Designing a minibinder against a 2'-5' RNA ligase

A histidine from one of the enzyme family's signature H-x-T motifs marked the site on this target, a 2'-5' RNA ligase from Actinomycetes. The binder was a 65-residue miniprotein with two helices.

Target sequence: MVEPTQTAVIVPVAAAEPAVADHRSRLDQSAAWGVPAHVTVLYPFVPPADVDPDVVRRLREACAAVPAFDCAFAECAWFGDDVLWLAPEPDRPFRALTERVCDAFPGVLPYGGRFEDVVPHLTVGEARLGSAAELRRVAAEVGVALPVATRIDRARLIAGTDHPGSWRTVAELPLGPPIPTLAGN

Starting binder sequence: NDPFTDEEQEELEELEDREEEIREALRSGGGSSRRERDQLYMLLPQVLIAIYVFFQARRRRRAAQ

Backbone model:
């Protein structure tokens, strides 16, 4: 058994798996680690040795402060020829999740403090793991399957190493109740 | 065609500087440990996506004129 070396907080997006899973398996490093299709809330999170019942409770409280929400991934987006990703709409509740978790863990900053302006996204692939031509073909195939619409109702605390298939769920982190649509409007 | 505002220019330069810092760190041996290298590889797409969002926001402002 290999002890985990890292943790992360993610939102799994099971509804996207039919569109992206096969592509991610080849073109996304996190898929090689065993991470499902997701939007990252905070990575790296605390060292695995620091994960105890209090950390899990605080994460659950932070996530429960964000109501469950409907989300669509309607378009492929790019950075240059290098990265293919899906933009969530709305993205603000994902930003709220990151803000709530960071508020609960003030010493834990996105990417160790190396970057503050996290943009919510679902990575499909990177050219460095294949080619730009392959990513262009992937974008065309994924685009046929969009929009992907789903309810987002949970995040996950995950832990693993840099070994294939090493990442696993440590805790489920439910979001709060959805905000009801006003009756009679 | 239109020049960047001073604020736009400064924002873009900061993002591009961050991108280059990450790429240089990866070229210099991929960081000092495998975990650091993995974290840099996870960070790079985040910076690249922020650059994309910068240009998309500018494009939308231009289109609304």
């Amino acid at each position: 058994m290999v002890e985990p070396t890292q943790t992360a907080v993610i939102v799994p997006v099971a509804a996207a798996e039919p569109a992206v899973a096969d592509h991610r398996s080849r073109l996304d490093q996190s898929a090689a680690w065993g991470v499902p299709a997701h939007v990252t809330v905070l990575y790296p999170f605390v060292p695995p040795a620091d994960v105890d019942p209090d950390v899990v409770r605080r994460l659950r409280e932070a996530c429960a402060a964000v109501p469950a929400f409907d989300c669509a991934f309607a378009e492929c987006a790019w950075f240059g020829d290098d990265v293919l990703w899906l933009a969530p709409e709305p993205d603000r509740p994902f930003r709220a999740l990151t803000e709530r978790v960071c508020d609960a863990f003030p010493g834990v900053l996105p990417y160790g403090g190396r970057f503050e302006d996290v943009v919510p996204h679902l990575t499909v692939g990177e050219a460095r793991l294949g080619s730009a031509a392959e990513l262009r073909r992937v974008a065309a195939e994924v685009g046929v399957a969009l929009p992907v619409a789903t309810r987002i109702d949970r995040a996950r605390l995950i832990a693993g190493t840099d070994h294939p298939g090493s990442w696993r769920t440590v805790a489920e982190l439910p979001l709060g109740p959805p905000i009801p649509t006003l009756a009679g409007n | 065609n239109d020049p960047f505002t001073d604020e736009e220019q400064e924002e873009l330069e900061e993002l591009e500087d961050r991108e280059e810092e990450i790429r240089e760190a990866l070229r210099s041996g991929g960081g000092s440990s495998r975990r650091e290298r993995d974290q840099l590889y996870m960070l790079l797409p985040q910076v690249l996506i922020a650059i994309y969002v910068f240009f998309q926001a500018r494009r939308r402002r231009r289109a609304a004129q």

Nothing here was measured: the structures were predicted, and every outcome was inferred from them. A script made each design by introducing replacements into the best sequence so far, called the template. Replacement positions always refer to the binder. The starting template could not be placed on the target with confidence, so it offered no contacts for comparison.

1. Replacing Q with R at position 39 and M with F at position 42 was predicted to be deleterious. The second helix gained a positive charge and an aromatic ring, but the binder still had no reliable placement, so no contact could explain the decline. The starting sequence remained the template.

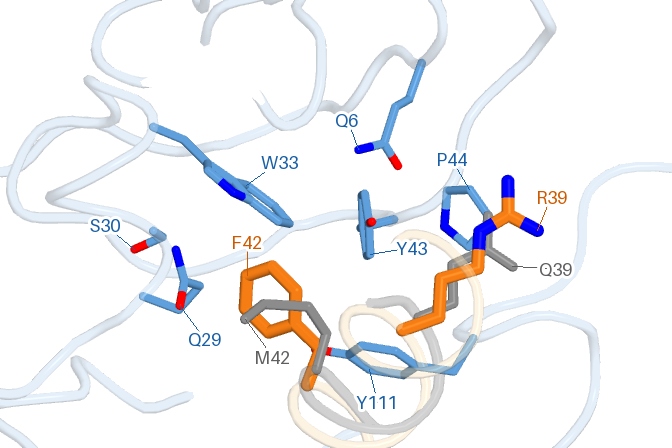
Q to R at position 39 and M to F at position 42 with target Q6, W33, Y43 and Y111, showing old side chains in gray, new ones in orange and target residues in blue. Dashes in these pictures mark polar contacts in a single prediction; the discussion ignores those that don't recur across predictions.

2. D to M at position 38 with A to Y at position 50 was predicted to be neutral. This design did settle into a defined position. Binder M38 lay against target Q6, W33, T161, D162 and W167, while binder Y50 met target F115, D117 and V119. Methionine plausibly suited the two tryptophans better than a charged aspartate would, but these contacts brought no net gain, and neither replacement was kept.

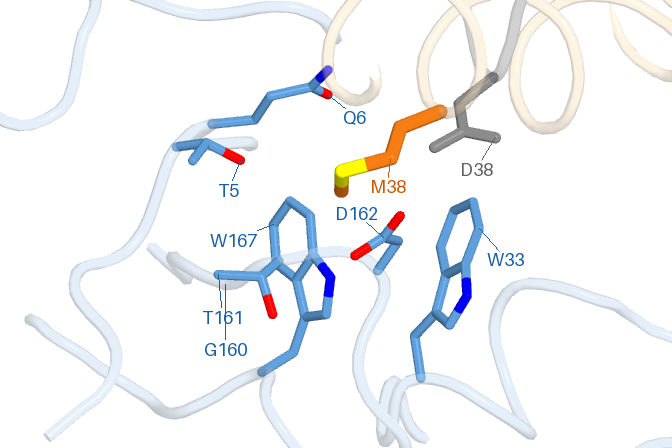
D to M at position 38, with target Q6, W33, T161, D162 and W167.

3. With L to I at position 15, R to D at position 18 and A to I at position 50, predicted affinity was lower. There was no trustworthy interface to inspect before or after. All three new residues favor helices less than those they replaced, which may have contributed. The template stayed as it was.

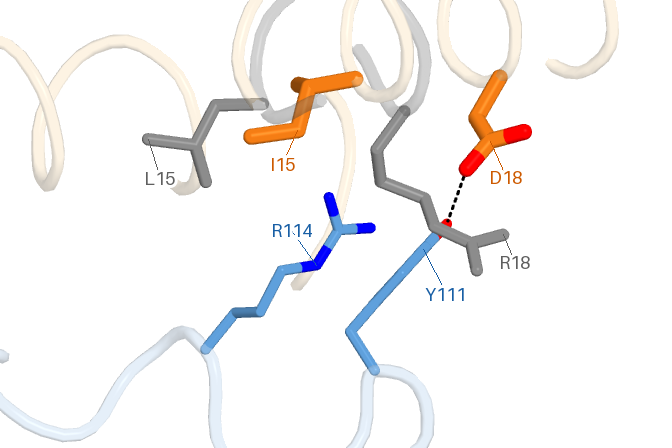
L to I at position 15 and R to D at position 18, with the old binder overlaid on the new pose and target Y111 and R114 drawn.

4. The design carrying L to F at position 15, Q to T at position 39 and I to Y at position 49 was expected to be a weaker binder. An added aromatic ring on each helix left its position on the target unresolved, and the cause of the loss was unclear. It was dropped.

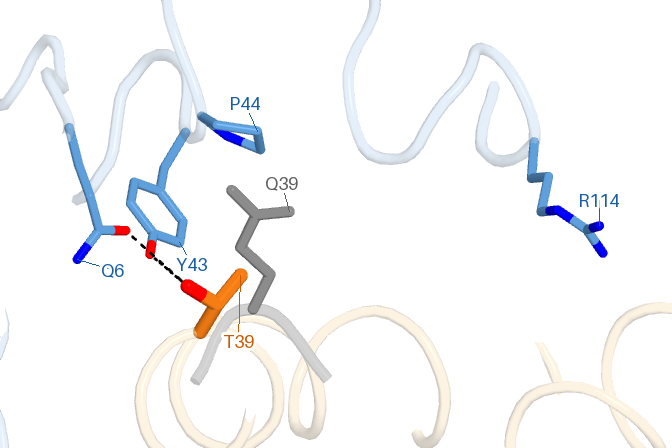
Q to T at position 39, with target Q6, Y43, P44 and R114.

5. For E to P at position 19 and M to Y at position 42, the predicted effect was negative. Again there were no dependable contacts. Proline lacks the backbone hydrogen that a helix uses for hydrogen bonding, so P19 may have disturbed the binder's first helix, though its effect could not be separated from that of Y42. Neither was retained.

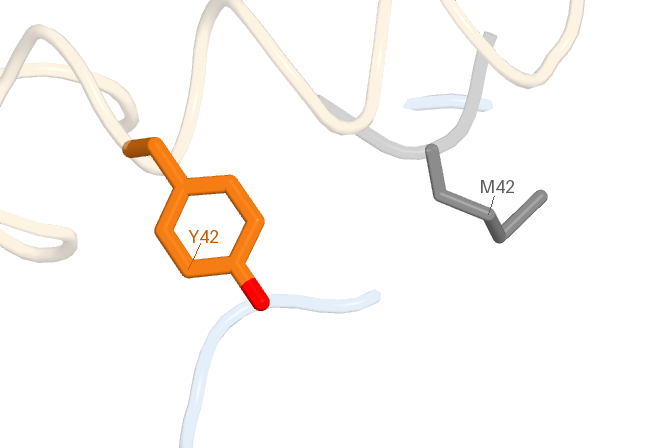
M to Y at position 42, with the old binder overlaid on the new pose and no target residue near enough to draw.

6. L to F at position 15, Q to K at position 46 and I to V at position 51 were together predicted to be deleterious. Like the template, this design had no convincing docked arrangement, so the structures gave no reason to blame any one replacement. The template was unchanged.

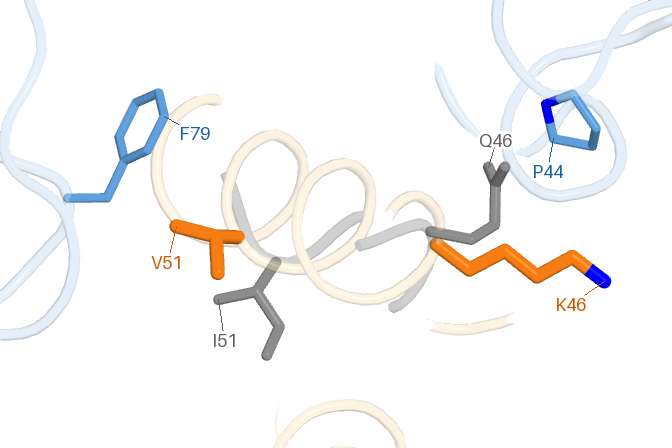
Q to K at position 46 and I to V at position 51, with the old binder overlaid on the new pose and target P44 and F79 drawn.

7. R to M at position 18, R to E at position 35 and D to S at position 38 left predicted affinity about the same. A defined complex appeared, with binder M18 against target Y111 and binder S38 against target W33. Binder E35 hydrogen-bonded to target T5 and Q6 and also rested on Q6. As in design 2, reaching the target's Q6 and W33 patch came with no overall advantage, and the replacements were set aside.

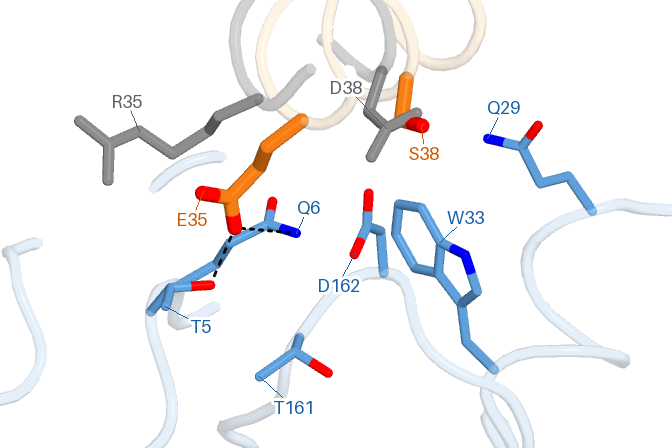
R to E at position 35 and D to S at position 38, with target T5, Q6, Q29 and W33.

8. E to R at position 11 with L to D at position 43 was predicted to be strongly beneficial. The binder now took up a defined position, yet the new residues' contacts did not explain the gain. Binder R11 sat near target R114, a like charge, and binder D43 made no consistent contact with the target. One possibility was that exchanging a greasy leucine for aspartate discouraged competing orientations of the second helix, but neither replacement was tested alone. This design became the template.

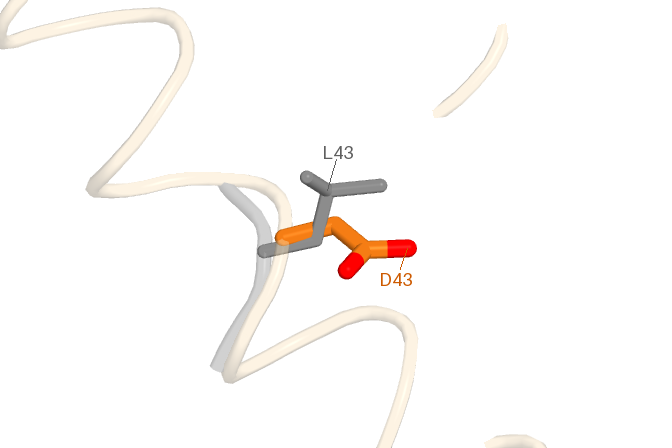
L to D at position 43, with the old binder overlaid on the new pose and no target residue near enough to draw.

9. After L to F at position 44, Q to A at position 46 and Y to F at position 52, predicted affinity was much lower. Binder F44 pressed against target D82, which the leucine had only grazed, while A46 lost the glutamine's contact with target Y111. Binder F52 kept the tyrosine's partners, target F79, W85 and V119. The binder also shifted, and its L48 lost contact with target G80. Extra bulk at 44, lost reach at 46 or the missing hydroxyl at 52 could each have contributed. Design 8 remained the template.

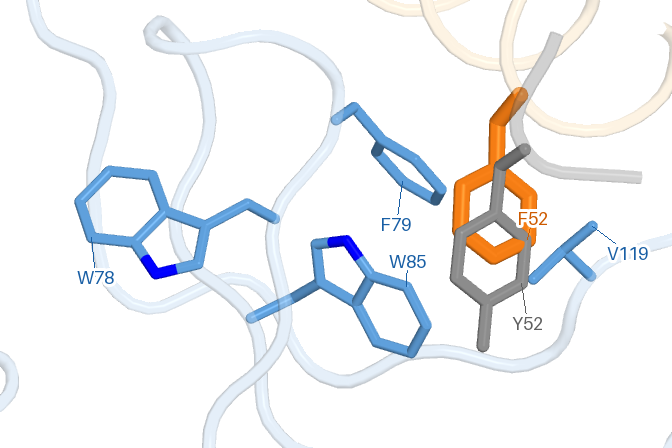
Y to F at position 52, with target W78, F79, W85 and V119.

10. The design with P to T at position 45, A to Q at position 50 and A to K at position 57 was expected to be a stronger binder. Binder T45 brushed target V83 and binder K57 brushed target E116, where the old residues had made no lasting contact. Position 50 stayed in marginal contact with target D117. Such light contacts explained little, although removing a proline may have steadied the second helix, and lysine could have complemented the acidic E116. All three replacements entered the template.

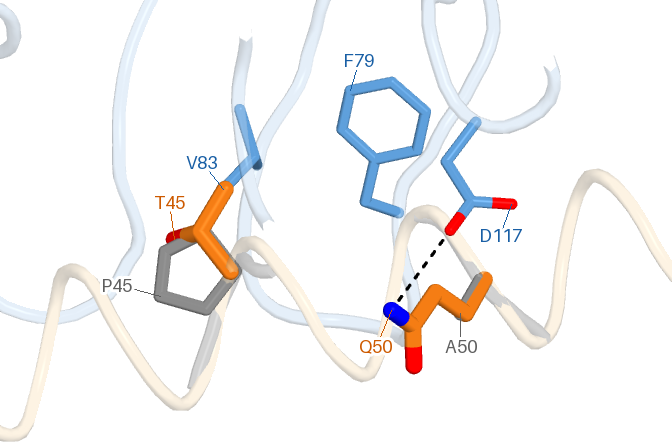
P to T at position 45 and A to Q at position 50, with target F79, V83 and D117.

11. For L to V at position 48 and Q to F at position 50, the predicted effect was strongly negative. Binder L48 had covered target F79, G80 and D82, whereas the shorter valine reached only F79. Binder F50 made fuller contact with target D117 than glutamine had and added target Y111. The lost reach at 48 may have outweighed this, or a nonpolar ring beside an aspartate may have carried its own cost. Both were discarded.

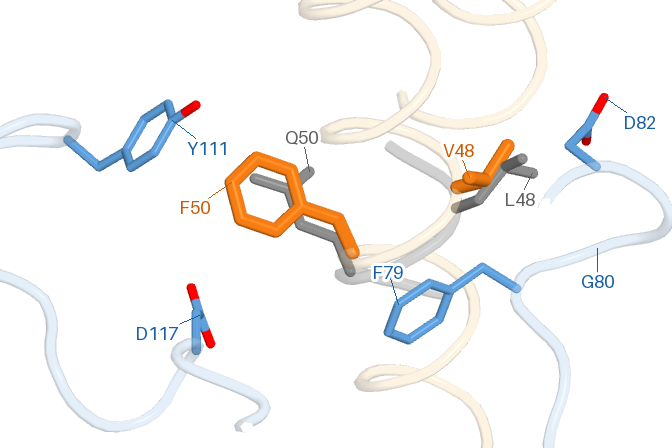
L to V at position 48 and Q to F at position 50, with target F79, G80, D82, Y111 and D117.

12. R to K at position 34, L to S at position 48 and Y to I at position 52 were predicted to be highly deleterious in combination. Position 34 skimmed target Q29 as before. Binder S48 kept target F79 but lost G80 and D82, and binder I52 kept target F79 and V119 but lost W85. Binder T45 gained a contact with target F79. The likeliest reading was that two smaller side chains left this aromatic patch poorly covered. Design 10 stayed the template.

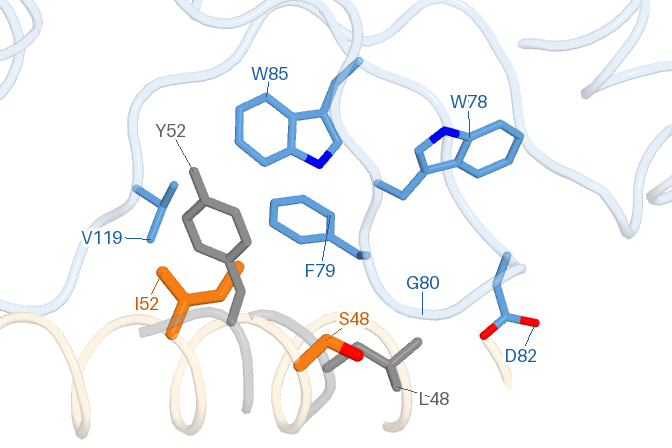
L to S at position 48 and Y to I at position 52, with target F79, G80, D82, W85 and V119.

13. With T to N at position 45, Y to W at position 52 and K to T at position 57, the design was expected to be a far weaker binder. It could no longer be placed reliably. In the template, binder Y52 had nestled against target F79, W85 and V119, while positions 45 and 57 had made only light contacts. Tryptophan may have been too large for that spot, and asparagine and threonine are also mediocre helix formers. None was carried forward.

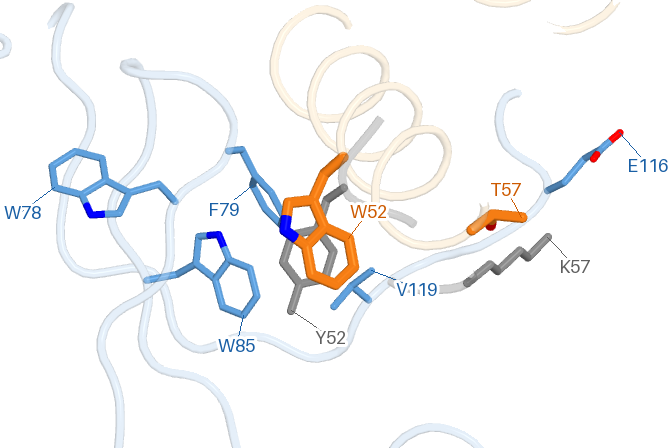
Y to W at position 52 and K to T at position 57, with target F79, W85, E116 and V119.

14. N to S at position 1, G to A at position 30 and Q to A at position 50 were predicted to be neutral overall. The two loop positions had no persistent target contact in either form, and alanine at 50 grazed target D117 as glutamine had. This suggested that Q50 was not the main source of the gain in design 10. The template was kept.

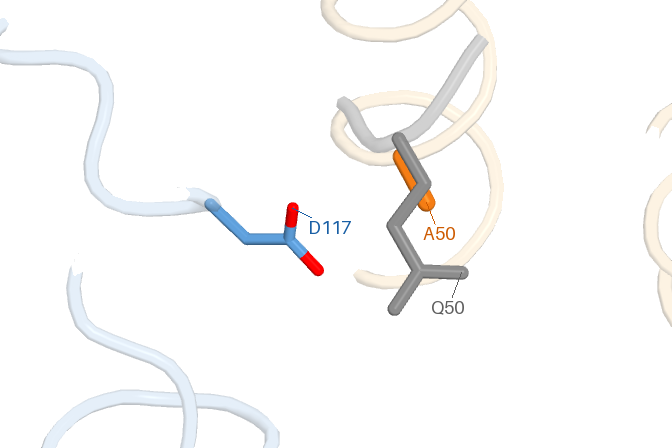
Q to A at position 50, with target D117.

15. R to N at position 23 and V to R at position 53 made predicted affinity much lower. Binder R23 had formed a salt bridge with target D82, and binder V53 had sat lightly against target E116, D117 and V119, but the new design had no credible placement. Neutral asparagine could not supply the salt bridge, and arginine may have been too bulky at 53 despite the nearby acids. Either could have caused the loss, and neither was adopted.

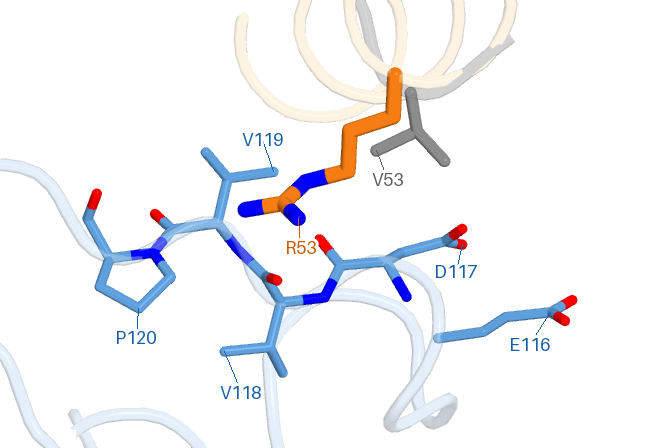
V to R at position 53, overlaid on the template's pose, with target E116, D117, V118, V119 and P120.

The best design overall was design 10, which had a confidently modelled interface and was expected to be a much stronger binder than the start. It carried E to R at position 11, L to D at position 43, P to T at position 45, A to Q at position 50 and A to K at position 57.

Final binder sequence: NDPFTDEEQERLEELEDREEEIREALRSGGGSSRRERDQLYMDLTQVLIQIYVFFQKRRRRRAAQ

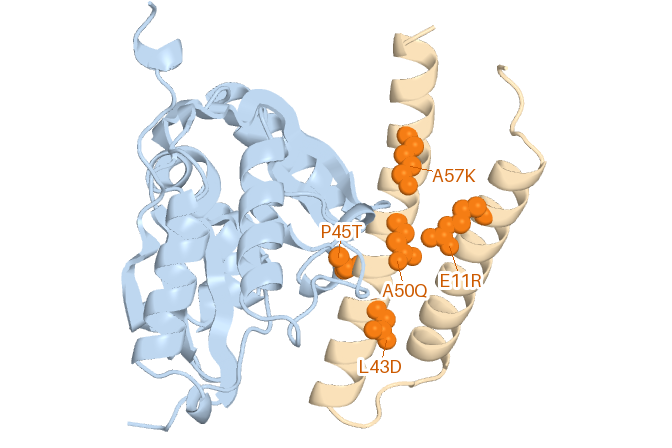
The whole final complex, with the target in pale blue, the binder in pale orange and side chains that differ from the start as orange spheres.

The predictions favored a binder whose second helix covered target F79, W85 and V119. Leucine at 48 spanned target F79, G80 and D82, isoleucine at 49 met F79 and V119, and tyrosine at 52 reached F79, W85 and V119. Around that largely hydrophobic core, a positive side chain at 23 paired with target D82, a tyrosine at 41 lay against target R128, and a glutamine at 46 reached target Y111. All six binder residues were present from the start, so the gains probably came from helping an existing face engage. The favored supporting changes were R11 with D43, and then T45 with Q50 and K57, although alanine appeared to serve equally well at 50.

The predictions disfavored designs that shortened 46 or 48, put an aromatic ring at 49, exchanged the tyrosine at 52 for F, I or W, or removed the charge at 23 while enlarging 53. Every replacement came in a group, so these remained inferences about individual positions. New contacts near target Q6 and W33 brought no predicted benefit, and the preferred arrangement kept the F79 patch well covered and the salt bridge to target D82 intact.